Shaping an antibody against a DUF3144 protein

An arginine stands out from a helix of our target, a DUF3144 domain-containing protein, and the starting antibody Fv meets it with both chains. Around it lie other charged residues and a patch of small and hydrophobic side chains. Structures and outcomes here are computed rather than measured, with each effect coming from a comparison of predicted interfaces.

The target: MSDAEQHKYCTNKFIELANQLKGENIDTTLISGALMTASGIYSTYVAAGNDGALEPSGVEKVVTLYRRTLEHHQKVKRSQLEGASAGEGDGGQWSGTES

The starting design: VH: QVQLVESGGGVVKPGGSLRVSCVVSGFNIFRYEMHWVRQAPGKGLEWVSSIEVFTGIPNYAESVKGRFTISRDNAKNSLYLQMNSLRAEDTAVYYCARDGPLFSKGDSFEPWGQGTLVTVSS VL: QAVVTQPPSVSGAPGQRVIISCTGSGSSSFERNDVHWYQQLPGTAPKLLIYGNNKRASGVPDRFSGSKSGTSASLAITGLQAEDEADYYCQSDDYIRGLVFGGGTKLTVL

Predicted complex (target, then binder):
């Protein structure tokens, strides 16, 4: 399985887990915040191991990627809304996949 | 051995199109932010475009936005720049360059390719 | 629109020390971001010299050094040699504009 396929697989597994937690009646705001917190913890581990920290420039690189990812998703959502008929499809669960 | 090899440069008339390519080896292009940087004859370096690590989100310098398209083919480990509506000021050597890994403490652009010359001339 | 400024040229005699400056204008993002330095010998692709403000790339002699303070970064070359004659570029990240290069500095060895 290629790196791109593994990345997509992991992304889908995280979304599946978020939906599972929602099904356990955990508030989606808490779930969203937890995903951000977990990402920060894991990114620090990957870059600096258990004993290190990111340099300020490393923090900026990670924040920049997240900002651009979030902004891109808003463009995708706006495109769907301009399509008029693409409304909400699954009763409040996030069902978006990468386009 | 990390290598980047550009190709596809040539002579094209104003208003024409050209695609330049960069084939990489020694690393997986999906794991790095990749860039195109150009240099007009006798001039300095100018950033042109980048494609984000993982997500593949493109970014463009204002001077090329709407005319150039960056893309990658992860299976071929290749980066592309499609250049449309070419102008005389687009004449330059086009370099591809790898940015440091996202979770690295300090790598920057290394290596660069050797460049490919694009000449826009009537 | 000049976000990062370098002097167009500097010169020095063999054995001397020269400093090439790199100044970010009107932007707090320069202060937060690392500055990198590249050497470009005539007819070749740029080569990384200094990354992360002050770290030498592999194979770069210790007579090359970098520093950064506030809105200014510097490349210092001591023990100047004839082969150091090249163009030198600083580079900083800018989230809105992508990468930002200085205009380049031509170093002449007298």
């Amino acid at each position: 399985m290629s790196d791109a396929e593994q990345h997509k697989y992991c992304t889908n597994k995280f979304i599946e887990l978020a939906n599972q937690l929602k099904g356990e009646n955990i508030d989606t705001t808490l779930i969203s915040g937890a995903l951000m917190t977990a990402s920060g913890i894991y990114s620090t581990y990957v870059a600096a191991g258990n004993d290190g920290a990111l340099e300020p420039s490393g923090v900026e690189k990670v924040v920049t990627l997240y900002r651009r990812t979030l902004e891109h998703h808003q463009k995708v959502k706006r495109s769907q809304l301009e399509g008029a008929s693409a409304g909400e499809g699954d009763g409040g669960q996030w069902s978006g996949t990468e386009s | 051995q990390v290598q980047l090899v550009e190709s596809g440069g040539g002579v094209v008339k104003p208003g024409g199109s050209l695609r330049v390519s960069c084939v990489v080896s020694g690393f997986n292009i999906f794991r790095y932010e990749m860039h195109w940087v150009r240099q007009a004859p006798g001039k300095g370096l100018e950033w042109v475009s980048s494609i984000e690590v993982f997500t593949g989100i493109p970014n463009y310098a204002e001077s090329v936005k709407g005319r150039f398209t960056i893309s990658r083919d992860n299976a071929k480990n290749s980066l592309y720049l499609q250049m449309n509506s070419l102008r005389a000021e687009d004449t330059a050597v086009y370099y591809c360059a790898r940015d440091g890994p996202l979770f690295s403490k300090g790598d920057s652009f290394e290596p660069w390719g050797q460049g490919t010359l694009v000449t826009v001339s009537s | 629109q000049a976000v990062v400024t370098q002097p167009p040229s500097v010169s020095g005699a063999p054995g001397q020390r020269v400093i090439i400056s790199c100044t970010g204008s009107g932007s707090s993002s320069f202060e937060r971001n690392d500055v990198h330095w590249y050497q470009q010998l005539p007819g070749t692709a740029p080569k990384l010299l200094i990354y992360g403000n002050n770290k030498r790339a592999s194979g770069v002699p210790d007579r090359f050094s970098g520093s950064k303070s506030g809105t200014s970064a510097s490349l210092a070359i001591t023990g100047l040699q004839a082969e150091d004659e090249a163009d030198y570029y600083c580079q900083s990240d800018d989230y809105i504009r992508g990468l930002v290069f200085g205009g380049g500095t031509k170093l002449t060895v007298l």

Numbering runs sequentially along each chain. Each variant is built on the best design so far and compared with it.

We begin with VL E31D + N54D, in CDR-L1 and CDR-L2, where neither original residue holds a steady contact. The pair is predicted to be harmless but brings no gain, so we keep the starting design. Both aspartates also stay clear of the target, which probably explains the indifference, although VH T55 now touches target W94.

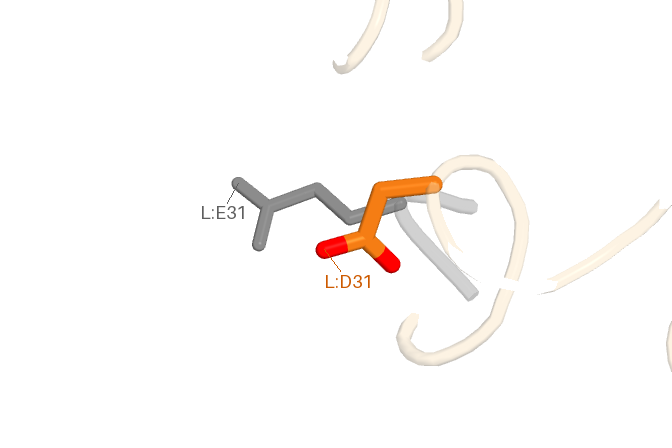
VL E31D, with no target residue near enough to draw; close-ups show the old side chain in gray, the new in orange and target residues in blue. Only one of the repeated predictions is pictured each time, with dashes for its possible hydrogen bonds; the text follows the consensus of the predictions, so the two can differ.

Next comes VH R31T + D99G + F103M. VH R31 forms a salt bridge with target D3, VH D99 forms one with target K61, and VH F103, in CDR-H3, rests on target S43, V46, A47 and V62. This combination is computed to be strongly unfavorable and is dropped. The model cannot place the antibody reliably. Giving up charge pairs and an aromatic ring together may be too much, but we cannot divide the blame.

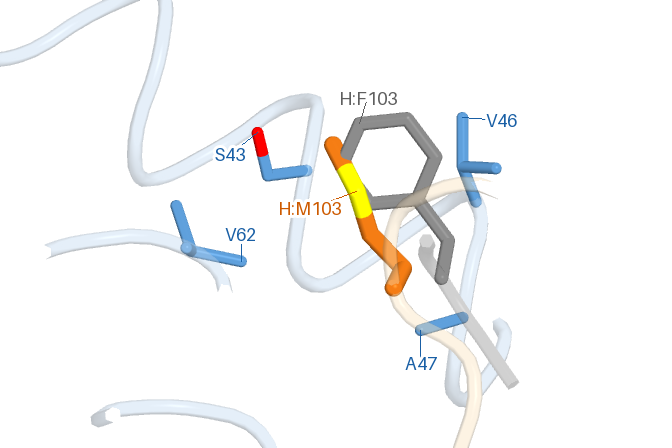
VH F103M beside target S43, V46, A47 and V62.

Now take VH I57Q + VL Y95F. The CDR-H2 isoleucine lies against target R68, our arginine, and H72. The CDR-L3 tyrosine leans on target T64 and makes a backbone hydrogen bond with R68. The variant is expected to reduce affinity sharply, and we discard it. With no dependable pose, we can only suspect the more polar glutamine, the missing hydroxyl, or both.

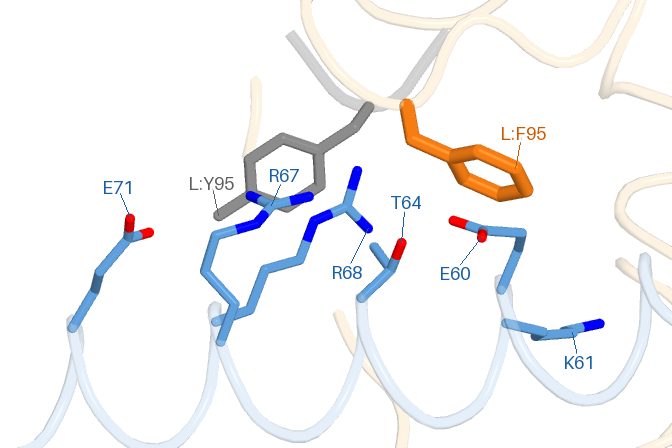
VL Y95F near target T64, R67 and R68.

In VH F103L + VL D34F, we replace the ring over the target's V46 patch and a CDR-L1 aspartate that hydrogen-bonds to target S57. The exchange is predicted to be tolerated, without displacing the starting design. Leucine reaches only target S43 and V46, and VL R32 loses its salt bridge to target E60, but the new phenylalanine covers target P56, S57 and E60. Gains and losses plausibly cancel.

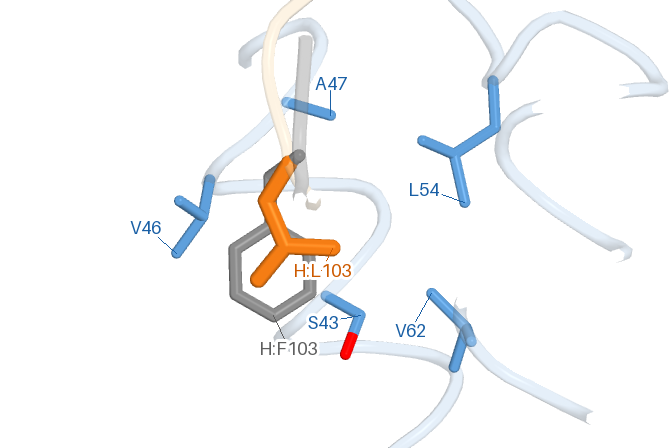
VH F103L with target S43, V46, A47, L54 and V62.

VH F103I + VL N33G + VL Y95G alters the same ring, an asparagine that grazes target E60, and the tyrosine on target T64. The prediction is that this is harmful, so it is set aside. The antibody shifts. Isoleucine touches only target A47, VL G33 has no lasting contact, and VL G95 makes backbone hydrogen bonds with target T64 and R67. VH G106 and D107 pick up target K61, but these new polar contacts apparently cannot repay the lost packing.

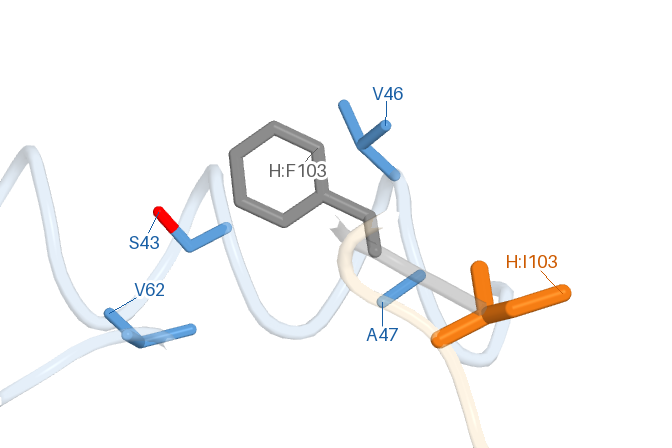
VH F103I alongside target S43, V46, A47 and V62.

Turn to VH N28S + VL S29Y. The CDR-H1 asparagine touches target D3 and hydrogen-bonds to it, while the VL serine has no regular partner. The computed effect is neutral, and the starting design stands. The new serine preserves the hydrogen bond and the tyrosine finds no partner, so a small polar group seems sufficient beside D3.

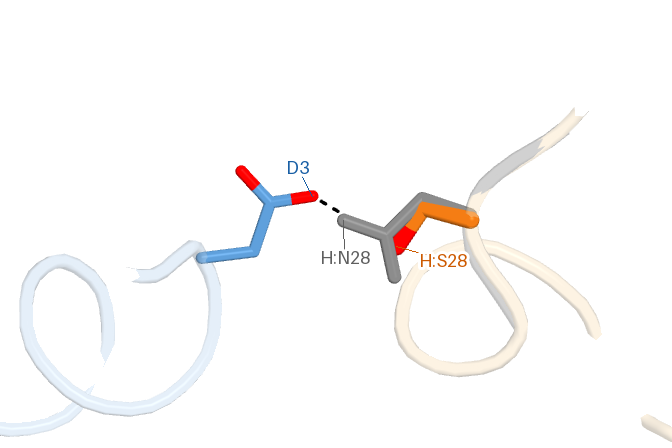
VH N28S next to target D3.

VH F30Y + L102F enlarges two hydrophobic residues. VH F30 sits on target D3, A4 and H7, and VH L102 on target K61, V62 and L65. Together the mutations are predicted to be damaging, and neither is kept. The pose becomes uncertain. A hydroxyl may fit poorly at VH 30, or phenylalanine may have the wrong shape at VH 102, but we cannot tell which.

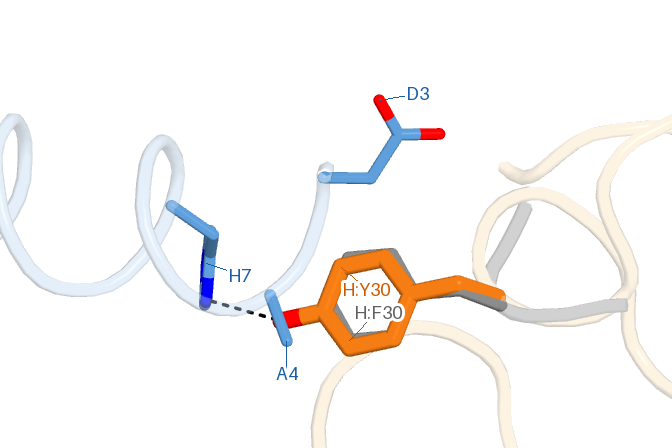
VH F30Y with target D3, A4 and H7.

With VH F30L + F103M, we remove the rings facing target H7 and V46. A large loss of affinity is expected, and the variant is rejected. Again no trustworthy pose emerges. Methionine at VH 103 has now appeared in two steep declines, which casts suspicion on it, though it had company both times.

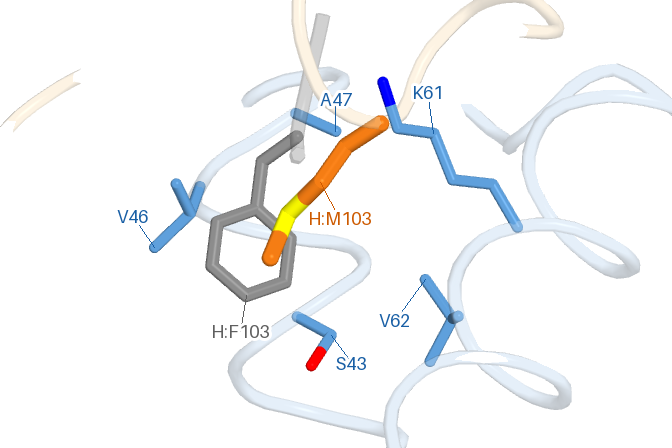
VH F103M among target S43, V46, A47, K61 and V62.

VH N28S + D107P revisits the asparagine on target D3 and changes a CDR-H3 aspartate with no stable contact. This is predicted to be helpful, and it becomes the best design so far. Serine keeps the bond to D3, and proline stays off the target, yet VH F103 gains a backbone-to-backbone hydrogen bond with target A47. Since N28S was part of a neutral variant earlier, the proline is the likelier contributor, perhaps by restricting the loop's shape.

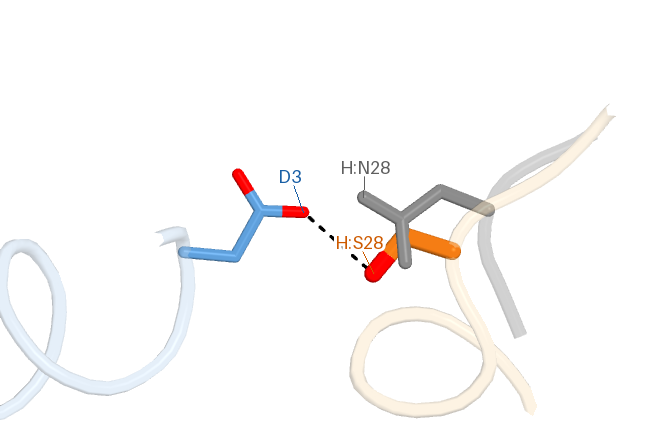
VH N28S facing target D3.

On this new background we try VH N59D + L102V. Here the CDR-H2 asparagine only brushes target R68, and the leucine contacts target K61 and L65. The pair is predicted to be harmless, with no advantage, and is not adopted. Aspartate forms a salt bridge with R68, while valine touches target K61, V62 and L65. An extra bridge may be worth little when VH E33 and E52 already supply negative charge nearby.

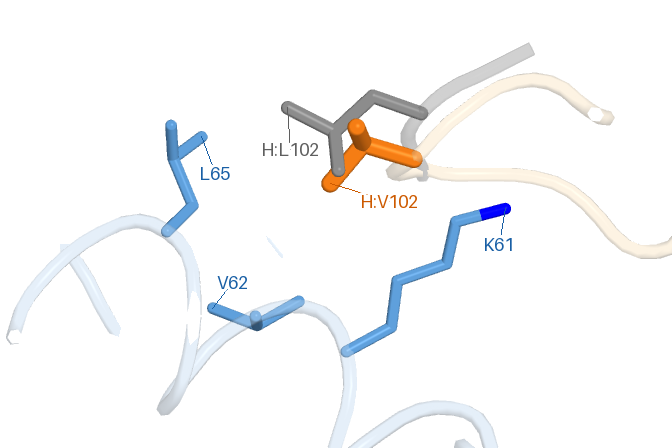
VH L102V against target K61, V62 and L65.

Consider VH V53P + N59D + S104G. The valine rests on target L65, and the asparagine and serine skim target R68 and A47, respectively. Predicted affinity is about unchanged, so the best design so far stays. Proline scarcely reaches L65, glycine still skims A47, and aspartate again pairs with R68. VH P101 gains a backbone hydrogen bond to target K61 and VH K105 a salt bridge to target E55, but the backbone bond from VH F103 to A47 disappears. It looks like an even trade.

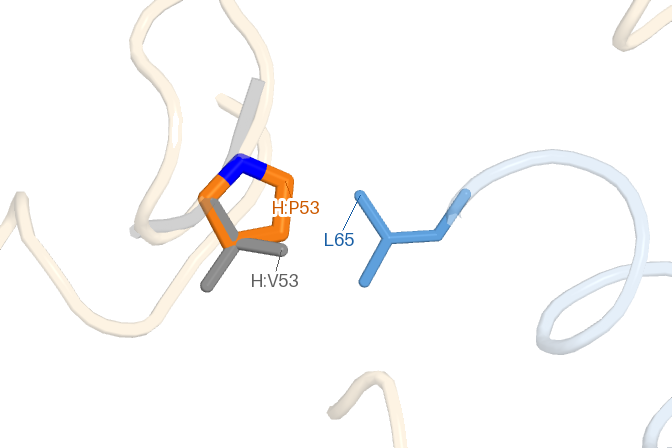
VH V53P beside target L65.

VH E33K + V53P + F109D changes a CDR-H1 glutamate salt-bridged to target R68, the valine on target L65, and a CDR-H3 phenylalanine with no persistent contact. The set is computed to be favorable, and we carry all three mutations forward. Proline lies on L65 and aspartate stays away from the target. But lysine puts a positive charge close to R68, VH D99 loses its bridge to target K61, and VH T55 leaves target T69. These contacts do not explain the gain.

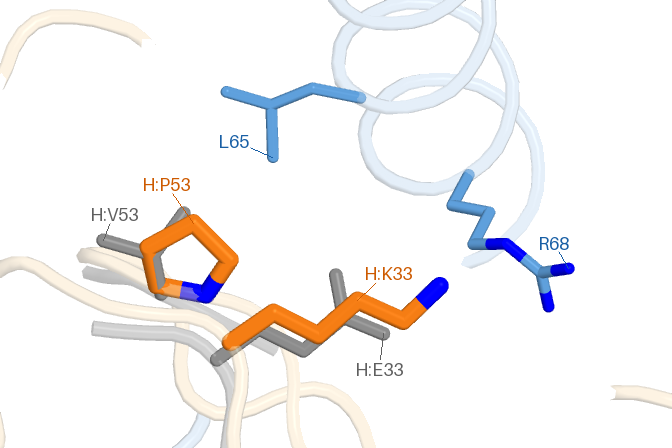
VH V53P and E33K with target L65 and R68.

We move to VH T55R + L102W. At this stage the CDR-H2 threonine has a backbone hydrogen bond with target T97, and the leucine touches just target K61. The variant is expected to enhance affinity and takes over as the best design so far. Arginine makes only glancing contact with target T69 and H72. Tryptophan spreads across target S43, G58, K61, V62 and L65, and hydrogen-bonds to the S43 backbone. VH G100 gains a backbone bond to K61, while VH F103 gives up S43. The indole probably drives the gain, offering a broad surface and an NH donor that leucine, valine and phenylalanine lack, although it is not tested alone.

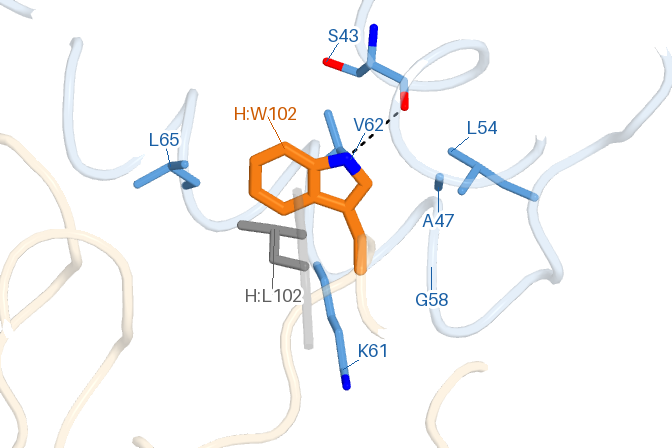
VH L102W surrounded by target S43, G58, K61, V62 and L65.

VH K33E + R55T restores two starting residues, replacing the lysine near target R68 and the arginine at the edge of target T69 and H72. This reversal is predicted to be harmful, so lysine and arginine remain. Threonine settles on T69, but glutamate fails to recover its salt bridge, and VH N59 loses contact with R68. At least one of the two positive residues seems useful in this setting, for reasons the contacts leave unclear.

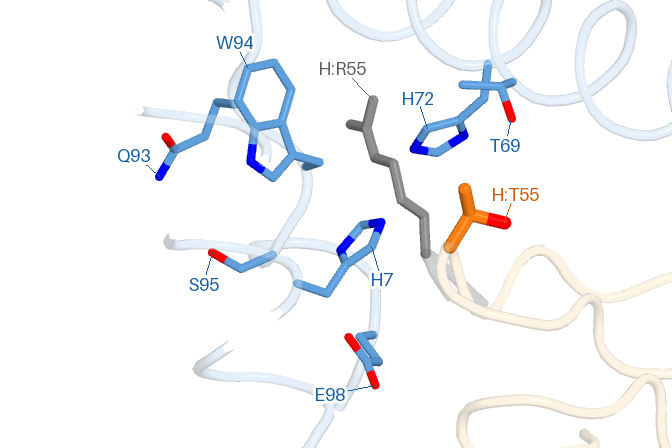
VH R55T near target H7, T69, H72 and W94.

In VH I51V + I57E + F103L, the first isoleucine has no steady contact, the second lies on target T69 and H72, and the phenylalanine touches target V46. The outcome is computed to be very unfavorable, and we keep none of it. Valine remains out of contact. Glutamate touches target R68, T69 and H72 and hydrogen-bonds to T69, and leucine contacts target S43, V46 and A47. However, the bonds from VH G100 to target K61 and from VH W102 to target S43 vanish. Those losses may matter, as may placing a charge where isoleucine packed. Leucine at VH 103 was tolerated in another setting, so we cannot simply blame it.

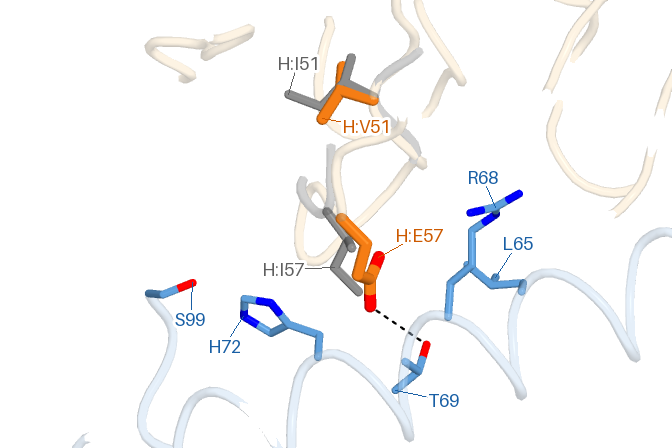
VH I57E and I51V with target L65, R68, T69 and H72.

The best design overall carries VH N28S + E33K + V53P + T55R + L102W + D107P + F109D, with VL unchanged. Its interface is modelled with confidence, and it is predicted to bind far better than the starting design.

The final design: VH: QVQLVESGGGVVKPGGSLRVSCVVSGFSIFRYKMHWVRQAPGKGLEWVSSIEPFRGIPNYAESVKGRFTISRDNAKNSLYLQMNSLRAEDTAVYYCARDGPWFSKGPSDEPWGQGTLVTVSS VL: QAVVTQPPSVSGAPGQRVIISCTGSGSSSFERNDVHWYQQLPGTAPKLLIYGNNKRASGVPDRFSGSKSGTSASLAITGLQAEDEADYYCQSDDYIRGLVFGGGTKLTVL

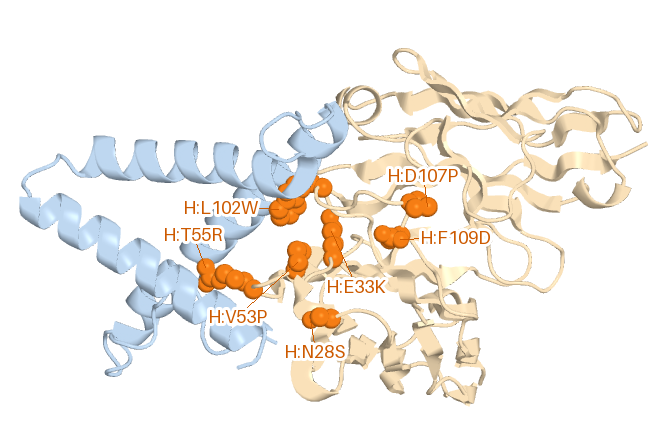
The whole final complex, with the target in pale blue, the binder in pale orange and side chains that differ from the start as orange spheres.

So what does this target want? The predictions favor tryptophan at VH 102, covering the surface between target S43 and L65 and bonding to the backbone. They favor keeping phenylalanine at VH 103 on target V46 and at VH 30 on target A4 and H7, isoleucine at VH 57 on target T69 and H72, and tyrosine at VL 95 on target T64. VH P53 and F54 supply further nonpolar cover for target L65, and proline at VH 107 may help from outside the interface.

Around this packing, the preferred design pairs VH R31 with target D3, VH E52 with target R68, and VL R32 with target E60. A small hydrogen-bonding residue suffices at VH 28, and VL D34 bonds to target S57.

The predictions argue against methionine or isoleucine at VH 103, polar replacements at VH 57, and changes to VH F30 or VL Y95, though all this evidence comes from combined mutations. They also give no reason to crowd target R68 with more acidic residues: the favored design has a lysine beside it.